# Reading an antibody interface on a nucleoside kinase

We start with an antibody Fv modelled against a nucleoside kinase from Bacillaceae. Its VH domain sits mainly on the target's loops, while VL lies along a helical stretch beside them.

The target: MIITYPLFIVTGISGSGKSATSLELQKIMVDLNVNVFDMDLIVNDENYQQACDNWLKIAYYSAYSGRYTVLFGHVPDPYNIEICDHFPFFSPVHYLHLYCNDEARTERLTARGKWTEKSIEYMNALSEKLVLEAQTSSPPIPAIDTSFTSPSQVAKLIKTWILKNFPK

The starting design: VH: QVQLLQSGAELVRPGSSVKISCKASGYTFTSRVIHWVKQRPGQGLEWIGQINPYNGVTHYNGNFRDKATLTADKSSSTAYMHLSSLTSEDSAVYFCARHDPHIDALDYWGQGTLVTVSA VL: DIQMTQSPASLSVSVGETVTITCRASENIYFLLIWYQQKQGKSPQLLVYAAKILADGVPSRFSGSGSGTQYSLKINSLQSEDFGSYYCQHSYSGLWTFGAGTKLEIK

Predicted structure:
Amino acid sequence: MIITYPLFIVTGISGSGKSATSLELQKIMVDLNVNVFDMDLIVNDENYQQACDNWLKIAYYSAYSGRYTVLFGHVPDPYNIEICDHFPFFSPVHYLHLYCNDEARTERLTARGKWTEKSIEYMNALSEKLVLEAQTSSPPIPAIDTSFTSPSQVAKLIKTWILKNFPK
Amino acid sequence: QVQLLQSGAELVRPGSSVKISCKASGYTFTSRVIHWVKQRPGQGLEWIGQINPYNGVTHYNGNFRDKATLTADKSSSTAYMHLSSLTSEDSAVYFCARHDPHIDALDYWGQGTLVTVSA
Amino acid sequence: DIQMTQSPASLSVSVGETVTITCRASENIYFLLIWYQQKQGKSPQLLVYAAKILADGVPSRFSGSGSGTQYSLKINSLQSEDFGSYYCQHSYSGLWTFGAGTKLEIK
């Protein structure tokens, strides 16, 4: 027996506003059977592929209990959520990308501390690449600019996107 | 403290095979991809392929797909490269290197293993 | 498959000179360009990643630049320890192809 249950993935690198947005989305999704998770909560530098496996197991068993799952996070190359054992049980898988301009990212990461100029520079270049990849994807991945939009407003846009893609 | 320690030099005959080891220490072995690189005497670097020790997934340079087989043993924190049907063209130094996903580059390299294929 | 064209193949130069090595990709690799230094008889060492970010411990006389398909490595005021071979590599699309290398020799 195959469970065909949608999965929602909101991608975004550090500084894109994904953590704050995920917290706001949790608040406004309470009336729906939807789990909202930040993948970074259990991901560390040593366990990216394993973390993907674990999050998909949680999403899989949540689907059996009648709950949708929204995963917030970026999975760096060469790791890949789509090769995890439980990924084929989800159909469709909906992607949305969060990004911001370099100035907003630099400000946010500098304010956190522990980010070096080199690591911020790398993240700025990575963001540019990911935005272009979202635009050229087939189908194109919708993207939300968080540079000037509050986490609560971004969460409302994501909720609208999720509801649009709920199965009828 | 990160170290990749490779097995010693090999002198082998044409048509035989060899298995080179790369033992990792100073980090969680399964958390990083290992790459393999060939360098013939006086020549440049040639990318062979990579393996993710967590799940065994490999990617190869097409030129090496019928030549090299990459494996990893989690219990010993060791990556291996098996080279088959050796010819003089396989005489080279072979390196293993660690992939750092935060910089998307090879940050630590093994010392190299010389393979000499001689009649 | 993305081809990497590295030039020049070799250079004969003196200490104190400025050197530029170039690397051209057959298609856009965005910023995923890496430079390595290999001294005679040693393993390669990471020099530059993400086209222009110096690895820790690399002297500021080294600089990387470029975007798209065109990249370069510059060594200002070359020192005696800088002689050896230099390689570019891309990491785009999961294939990690090297350029042919540049041998930097003392004149």

Every structure and outcome here comes from computer prediction, and none has been confirmed by experiment. Numbering runs sequentially along each chain, with no antibody scheme applied. Binder residues carry the label VH or VL, and unlabelled residues belong to the target.

VH meets the loop residues Asp45, Glu46, Pro78 and Tyr79, and reaches the helix bearing Gln49, Gln50 and Asp53. VL covers the stretch from Lys118 to Leu132, where VL Lys52 forms a salt bridge with Glu121 and VL Asp56 forms one with Lys118. Each trial modifies the best design so far.

## VH Thr30Ser/VH Tyr54Asp/VL Ile53Phe

VH Thr30, in CDR-H1, only grazes Glu46. VH Tyr54, in CDR-H2, lies against Gln49, Gln50 and Asp53, and hydrogen-bonds to that aspartate. VL Ile53, in CDR-L2, rests on Lys118, Glu121 and Tyr122. Provided all three substitutions are present, the binder's predicted hold on the target loosens drastically.

The variant has no reliable pose, so we cannot read its contacts. An aspartate facing Asp53 could be repelled, and phenylalanine could crowd the helix, but this trial cannot separate the causes. We keep the starting design.

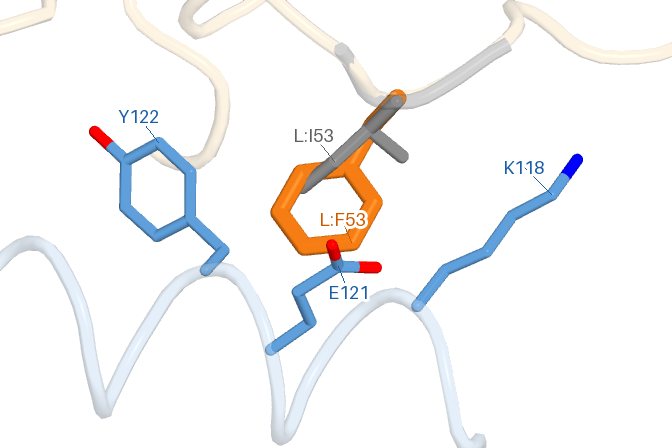
VL Ile53Phe is laid onto the earlier design's pose beside Lys118, Glu121 and Tyr122, with the old side chain gray, the new one orange and the target's residues blue. These views use one predicted model apiece and draw its polar contacts as dashes; a bond that most other predictions lack is treated as absent in the text.

## VH Tyr54Asn

Now VH Tyr54 changes alone, exchanging the ring that covers Gln49, Gln50 and Asp53 for a small, neutral amide. What this does, basically, is reduce predicted binding by a wide margin.

Again the model cannot place the binder with confidence. Asparagine can form hydrogen bonds, but it probably lacks the reach and broad surface that tyrosine brings to this helix. The tyrosine stays.

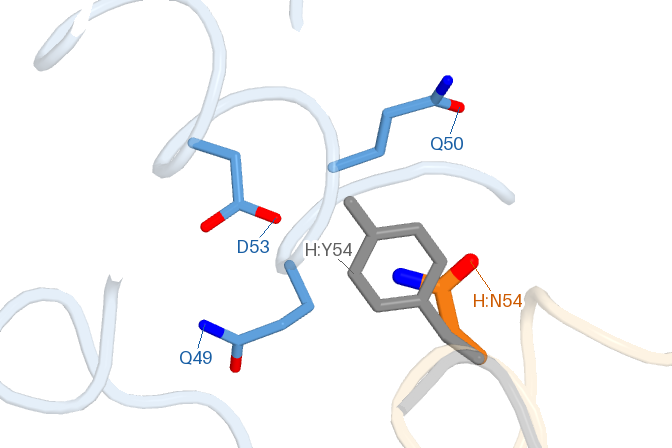
VH Tyr54Asn is laid onto the earlier design's pose, with Gln49, Gln50 and Asp53 drawn.

## VH Ser31Gly

VH Ser31, in CDR-H1, touches Glu46 and makes a backbone hydrogen bond with Tyr79. Incorporating glycine here is predicted to boost affinity.

The Glu46 contact at this position goes, but the bond to Tyr79 survives, and nearby VH Thr28 gains a backbone hydrogen bond with Glu46. With no side chain and greater backbone freedom, glycine may let the loop settle more comfortably. This becomes the best design so far.

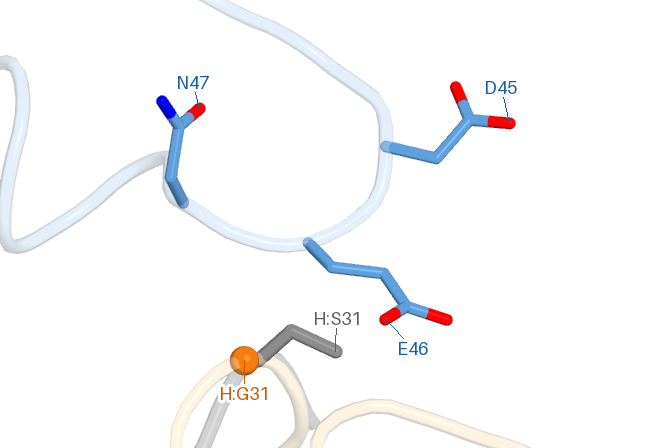
VH Ser31Gly is shown with Asp45, Glu46 and Asn47.

## VH Arg32His

Next door, VH Arg32 hydrogen-bonds to the backbone of Asp45. With histidine in its place, modelled engagement of the target wanes sharply.

No trustworthy pose emerges. Histidine is shorter and mostly uncharged, so it plausibly neither reaches that backbone nor complements the acidic Asp45 and Glu46. We retain the arginine.

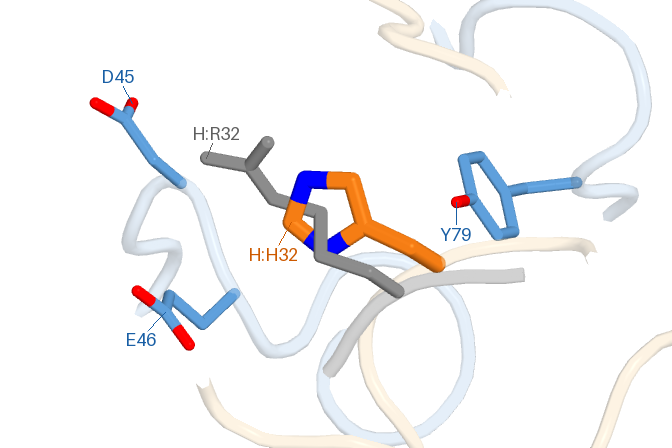
VH Arg32His is shown with Asp45, Glu46 and Tyr79.

## VL Leu32Met

Over in CDR-L1, VL Leu32 leans on Lys129. In silico, swapping it for methionine should lower affinity for the target.

The methionine still touches Lys129, but its neighbour VL Phe31 loses contact with Tyr122, Ala125 and Leu126. The longer side chain may compete with that ring for the same part of the helix. We leave this variant behind.

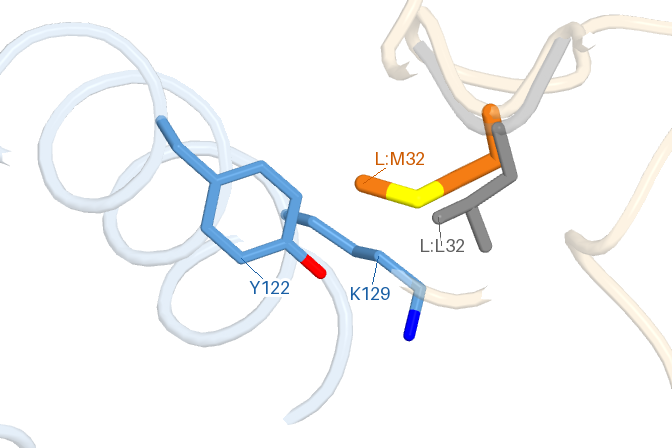
VL Leu32Met is shown with Tyr122 and Lys129.

## VH Tyr54Arg

We return to VH Tyr54, on Gln49, Gln50 and Asp53, this time with a long, positively charged replacement. Provided arginine is present, the predicted hold on the target becomes far looser.

Arginine could in principle pair with Asp53, yet the model finds no convincing arrangement. Aspartate, asparagine and arginine span negative, neutral and positive, and all appear in much weaker predictions. Their shared lack of an aromatic ring is the likeliest explanation, and we keep the tyrosine.

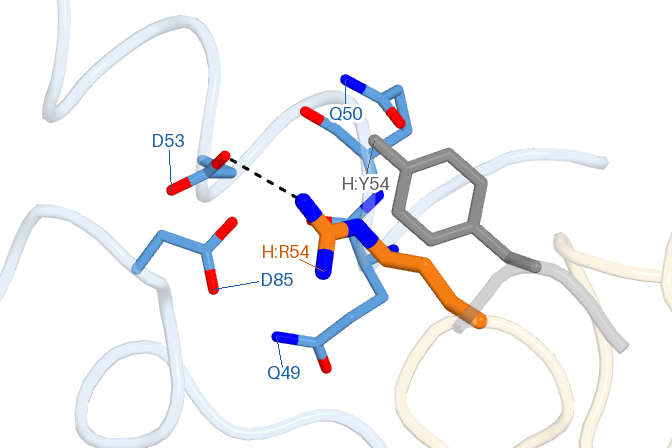
VH Tyr54Arg is shown with Gln49, Gln50, Asp53 and Asp85.

## VH Thr28Val/VL Ala50Pro/VL Tyr92Pro

VH Thr28 sits against Glu46, with both backbone and side-chain hydrogen bonding. VL Ala50, in CDR-L2, touches Tyr122, and VL Tyr92, in CDR-L3, lies on Lys129. What these substitutions do together is cut predicted binding severely.

There is no dependable pose to inspect. Valine lacks threonine's hydroxyl, and each proline removes a backbone NH and constrains its loop. Any of these could be responsible, and none is carried forward.

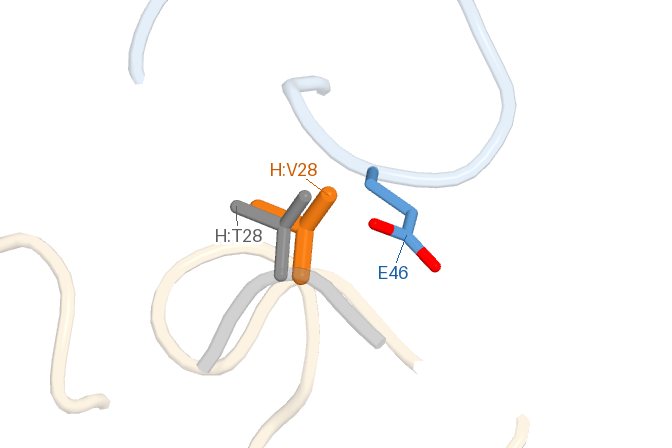
VH Thr28Val is laid onto the earlier design's pose, with Glu46 drawn.

## VL Ile53Glu

VL Ile53 offers a compact hydrocarbon surface to Lys118, Glu121 and Tyr122. Incorporating glutamate is expected to reduce affinity greatly.

The binder's placement becomes uncertain. Although Lys118 might welcome a negative charge, Glu121 is right there too, and a carboxylate is costly to bury against Tyr122. The site seems to need nonpolar packing, so isoleucine remains.

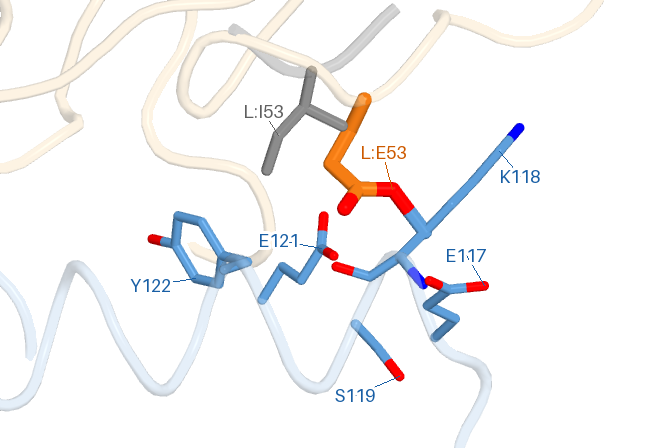
VL Ile53Glu is shown with Glu117, Lys118, Ser119, Glu121 and Tyr122.

## VH Val33Leu

VH Val33, in CDR-H1, nestles against Pro78. Leucine is just one carbon larger, and with it, predicted engagement of the target falls steeply.

We get no reliable pose. Both side chains are hydrophobic, so shape is the likely issue: leucine branches farther from the backbone and may not fit against the proline ring. Valine stays.

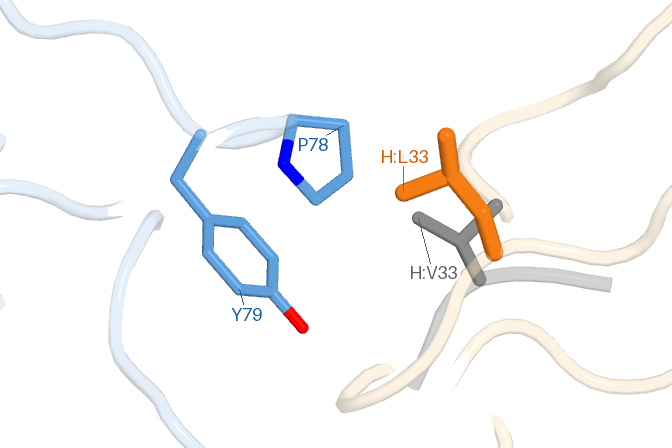
VH Val33Leu is shown with Pro78 and Tyr79.

## VH Arg32Asp

Here we reverse the charge of VH Arg32, the residue bonded to the Asp45 backbone. In silico, aspartate should lower affinity for the target substantially.

This complex cannot be modelled with confidence either. Like histidine, aspartate is short, and it also brings negative charge toward an acidic loop. Both results suggest that arginine's reach and positive charge matter, and we keep it.

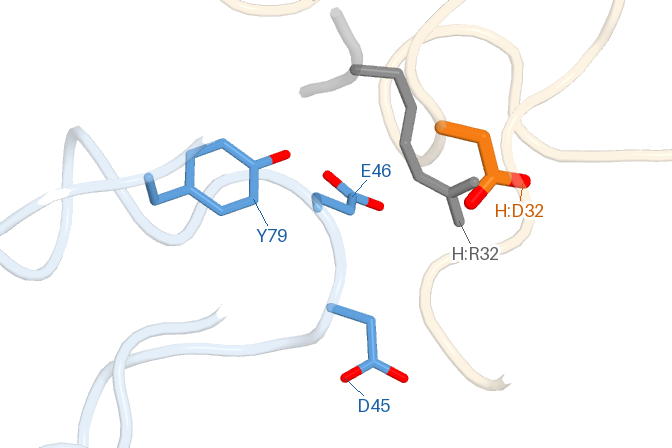
VH Arg32Asp is shown with Asp45, Glu46 and Tyr79.

## VL Tyr30Ala/VL Phe31Lys/VL Leu32Met

This trial rewrites three consecutive CDR-L1 positions. VL Tyr30 rests on Lys129 and Leu132, VL Phe31 spreads over Tyr122, Ala125, Leu126 and Lys129, and VL Leu32 touches Lys129. Provided all three substitutions are present, the binder's predicted hold tightens markedly.

VL Ala30 now meets Glu128 and Lys129, VL Lys31 forms a salt bridge with Glu128, and VL Met32 covers Ala125, Leu126 and Lys129. In CDR-H3, VH Pro101 picks up Pro76, while VH Asp104 gains contact with Tyr122 and a salt bridge with Lys129. VL Ala50 largely lets go of Tyr122.

Remember that methionine alone lowered predicted affinity. With the phenylalanine gone, it may have room to take over part of that ring's surface while lysine pairs with the acid. The credit belongs to the combination, which becomes the best design so far.

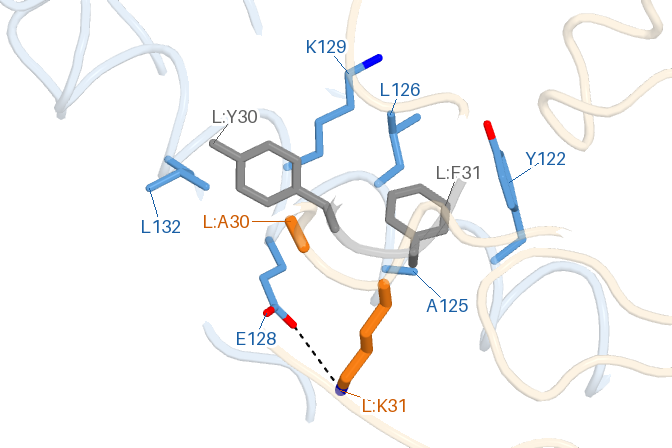
VL Phe31Lys and VL Tyr30Ala are shown with Tyr122, Ala125, Leu126, Glu128, Lys129 and Leu132.

## VH Tyr27Leu/VH Asp104Tyr/VL Ala50Thr

VH Tyr27 just brushes Glu46, and VL Ala50 is in marginal contact with Tyr122 and Ala125. VH Asp104 hydrogen-bonds to Tyr122 and pairs with Lys129, but also sits near the like-charged Asp77. What this set does, basically, is reduce predicted binding.

VH Leu27 makes no lasting contact. VH Tyr104 meets Pro76, Asp77 and Lys129 and bonds to the Asp77 backbone, VL Thr50 settles on Tyr122 and Ala125, and VH Pro101 gains a backbone hydrogen bond with Tyr122.

Against that, the salt bridge to Lys129 goes, as do VH Thr28's backbone bond with Glu46, VH Tyr54's packing against Asp53 and VH His102's against Tyr48. The local gains may come at the cost of how VH sits overall, though we cannot single out one substitution. We drop all three.

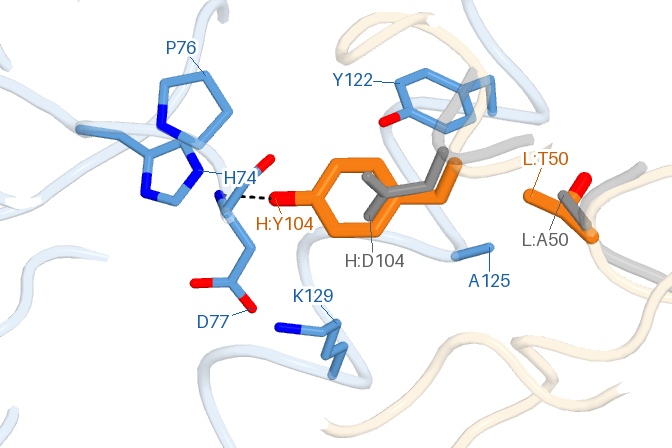
VH Asp104Tyr and VL Ala50Thr are shown with His74, Pro76, Asp77, Tyr122, Ala125 and Lys129.

## VL Met32Tyr

VL Met32 lies across Ala125, Leu126 and Lys129. Incorporating tyrosine is predicted to reduce affinity heavily.

The ring keeps those contacts and even adds packing and a hydrogen bond with Tyr122. But VH Tyr54 loses its packing against Asp53, and VH Pro101 loses Tyr48 and Pro76. A bulky, rigid side chain here may prop VH away from its own site, so we keep methionine.

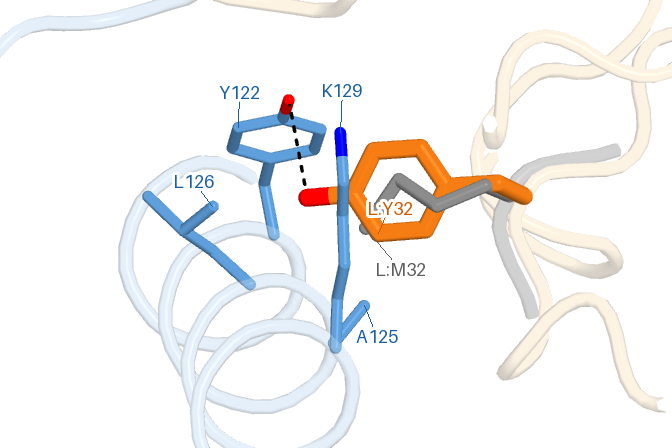
VL Met32Tyr is shown with Tyr122, Ala125, Leu126 and Lys129.

## VL Gly94Arg

VL Gly94, in CDR-L3, has no consistent contact with the target. With arginine there, predicted engagement intensifies.

The new side chain forms a salt bridge with Asp77, hydrogen-bonds to the backbone of Pro78 and Tyr79, and lies against Asn80. VL Ala50 also regains Tyr122. There are losses: VH Thr28's backbone bond with Glu46, VH Pro101's contact with Pro76, and VH Asp104's salt bridge with Lys129. Anchoring a long, positive side chain in this loop apparently outweighs them, and we carry it forward.

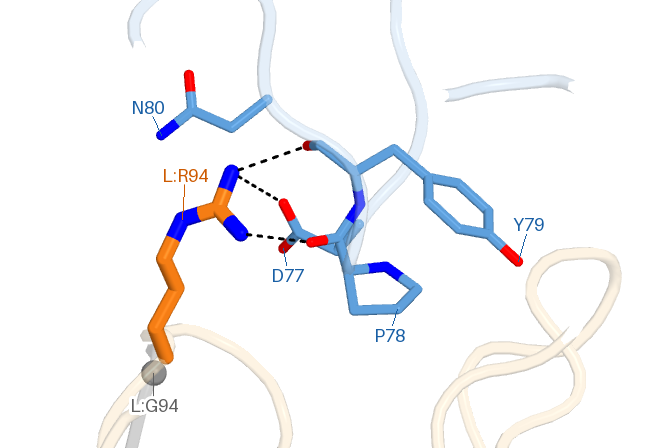
VL Gly94Arg is shown with Asp77, Pro78, Tyr79 and Asn80.

## What this target wants from a binder

The best design overall combines VH Ser31Gly with VL Tyr30Ala/Phe31Lys/Leu32Met/Gly94Arg. Its interface is confidently modelled, and its predicted binding is far better than the starting design's.

The final design: VH: QVQLLQSGAELVRPGSSVKISCKASGYTFTGRVIHWVKQRPGQGLEWIGQINPYNGVTHYNGNFRDKATLTADKSSSTAYMHLSSLTSEDSAVYFCARHDPHIDALDYWGQGTLVTVSA VL: DIQMTQSPASLSVSVGETVTITCRASENIAKMLIWYQQKQGKSPQLLVYAAKILADGVPSRFSGSGSGTQYSLKINSLQSEDFGSYYCQHSYSRLWTFGAGTKLEIK

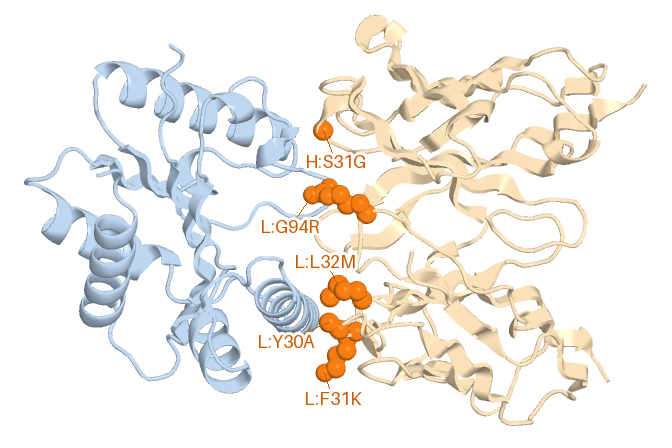
The whole final complex is shown with the target pale blue, the binder pale orange and the side chains that differ from the start as orange spheres.

Around the target's loops, the predictions favor long, positive side chains that can bond to the backbone: VH Arg32 at Asp45 and VL Arg94 at Asp77 to Tyr79. They also favor a close fit, with glycine at VH 31 and compact VH Val33 against Pro78. The helix from Gln49 to Asp53 appears to want the aromatic ring and hydroxyl of VH Tyr54.

Along the stretch from Lys118 to Leu132, the predictions favor nonpolar packing bordered by matched charges. VL Ile53 covers Tyr122, with VL Lys52 and VL Asp56 pairing with Glu121 and Lys118. In CDR-L1, small VL Ala30, positive VL Lys31 and flexible VL Met32 are favored as a set.

The predictions argue against shortening VH Arg32, removing the ring at VH 54, enlarging VH Val33, putting an acid at VL 53 or placing tyrosine at VL 32. And they suggest judging each substitution across the whole interface, because new contacts under one chain can come with losses under the other.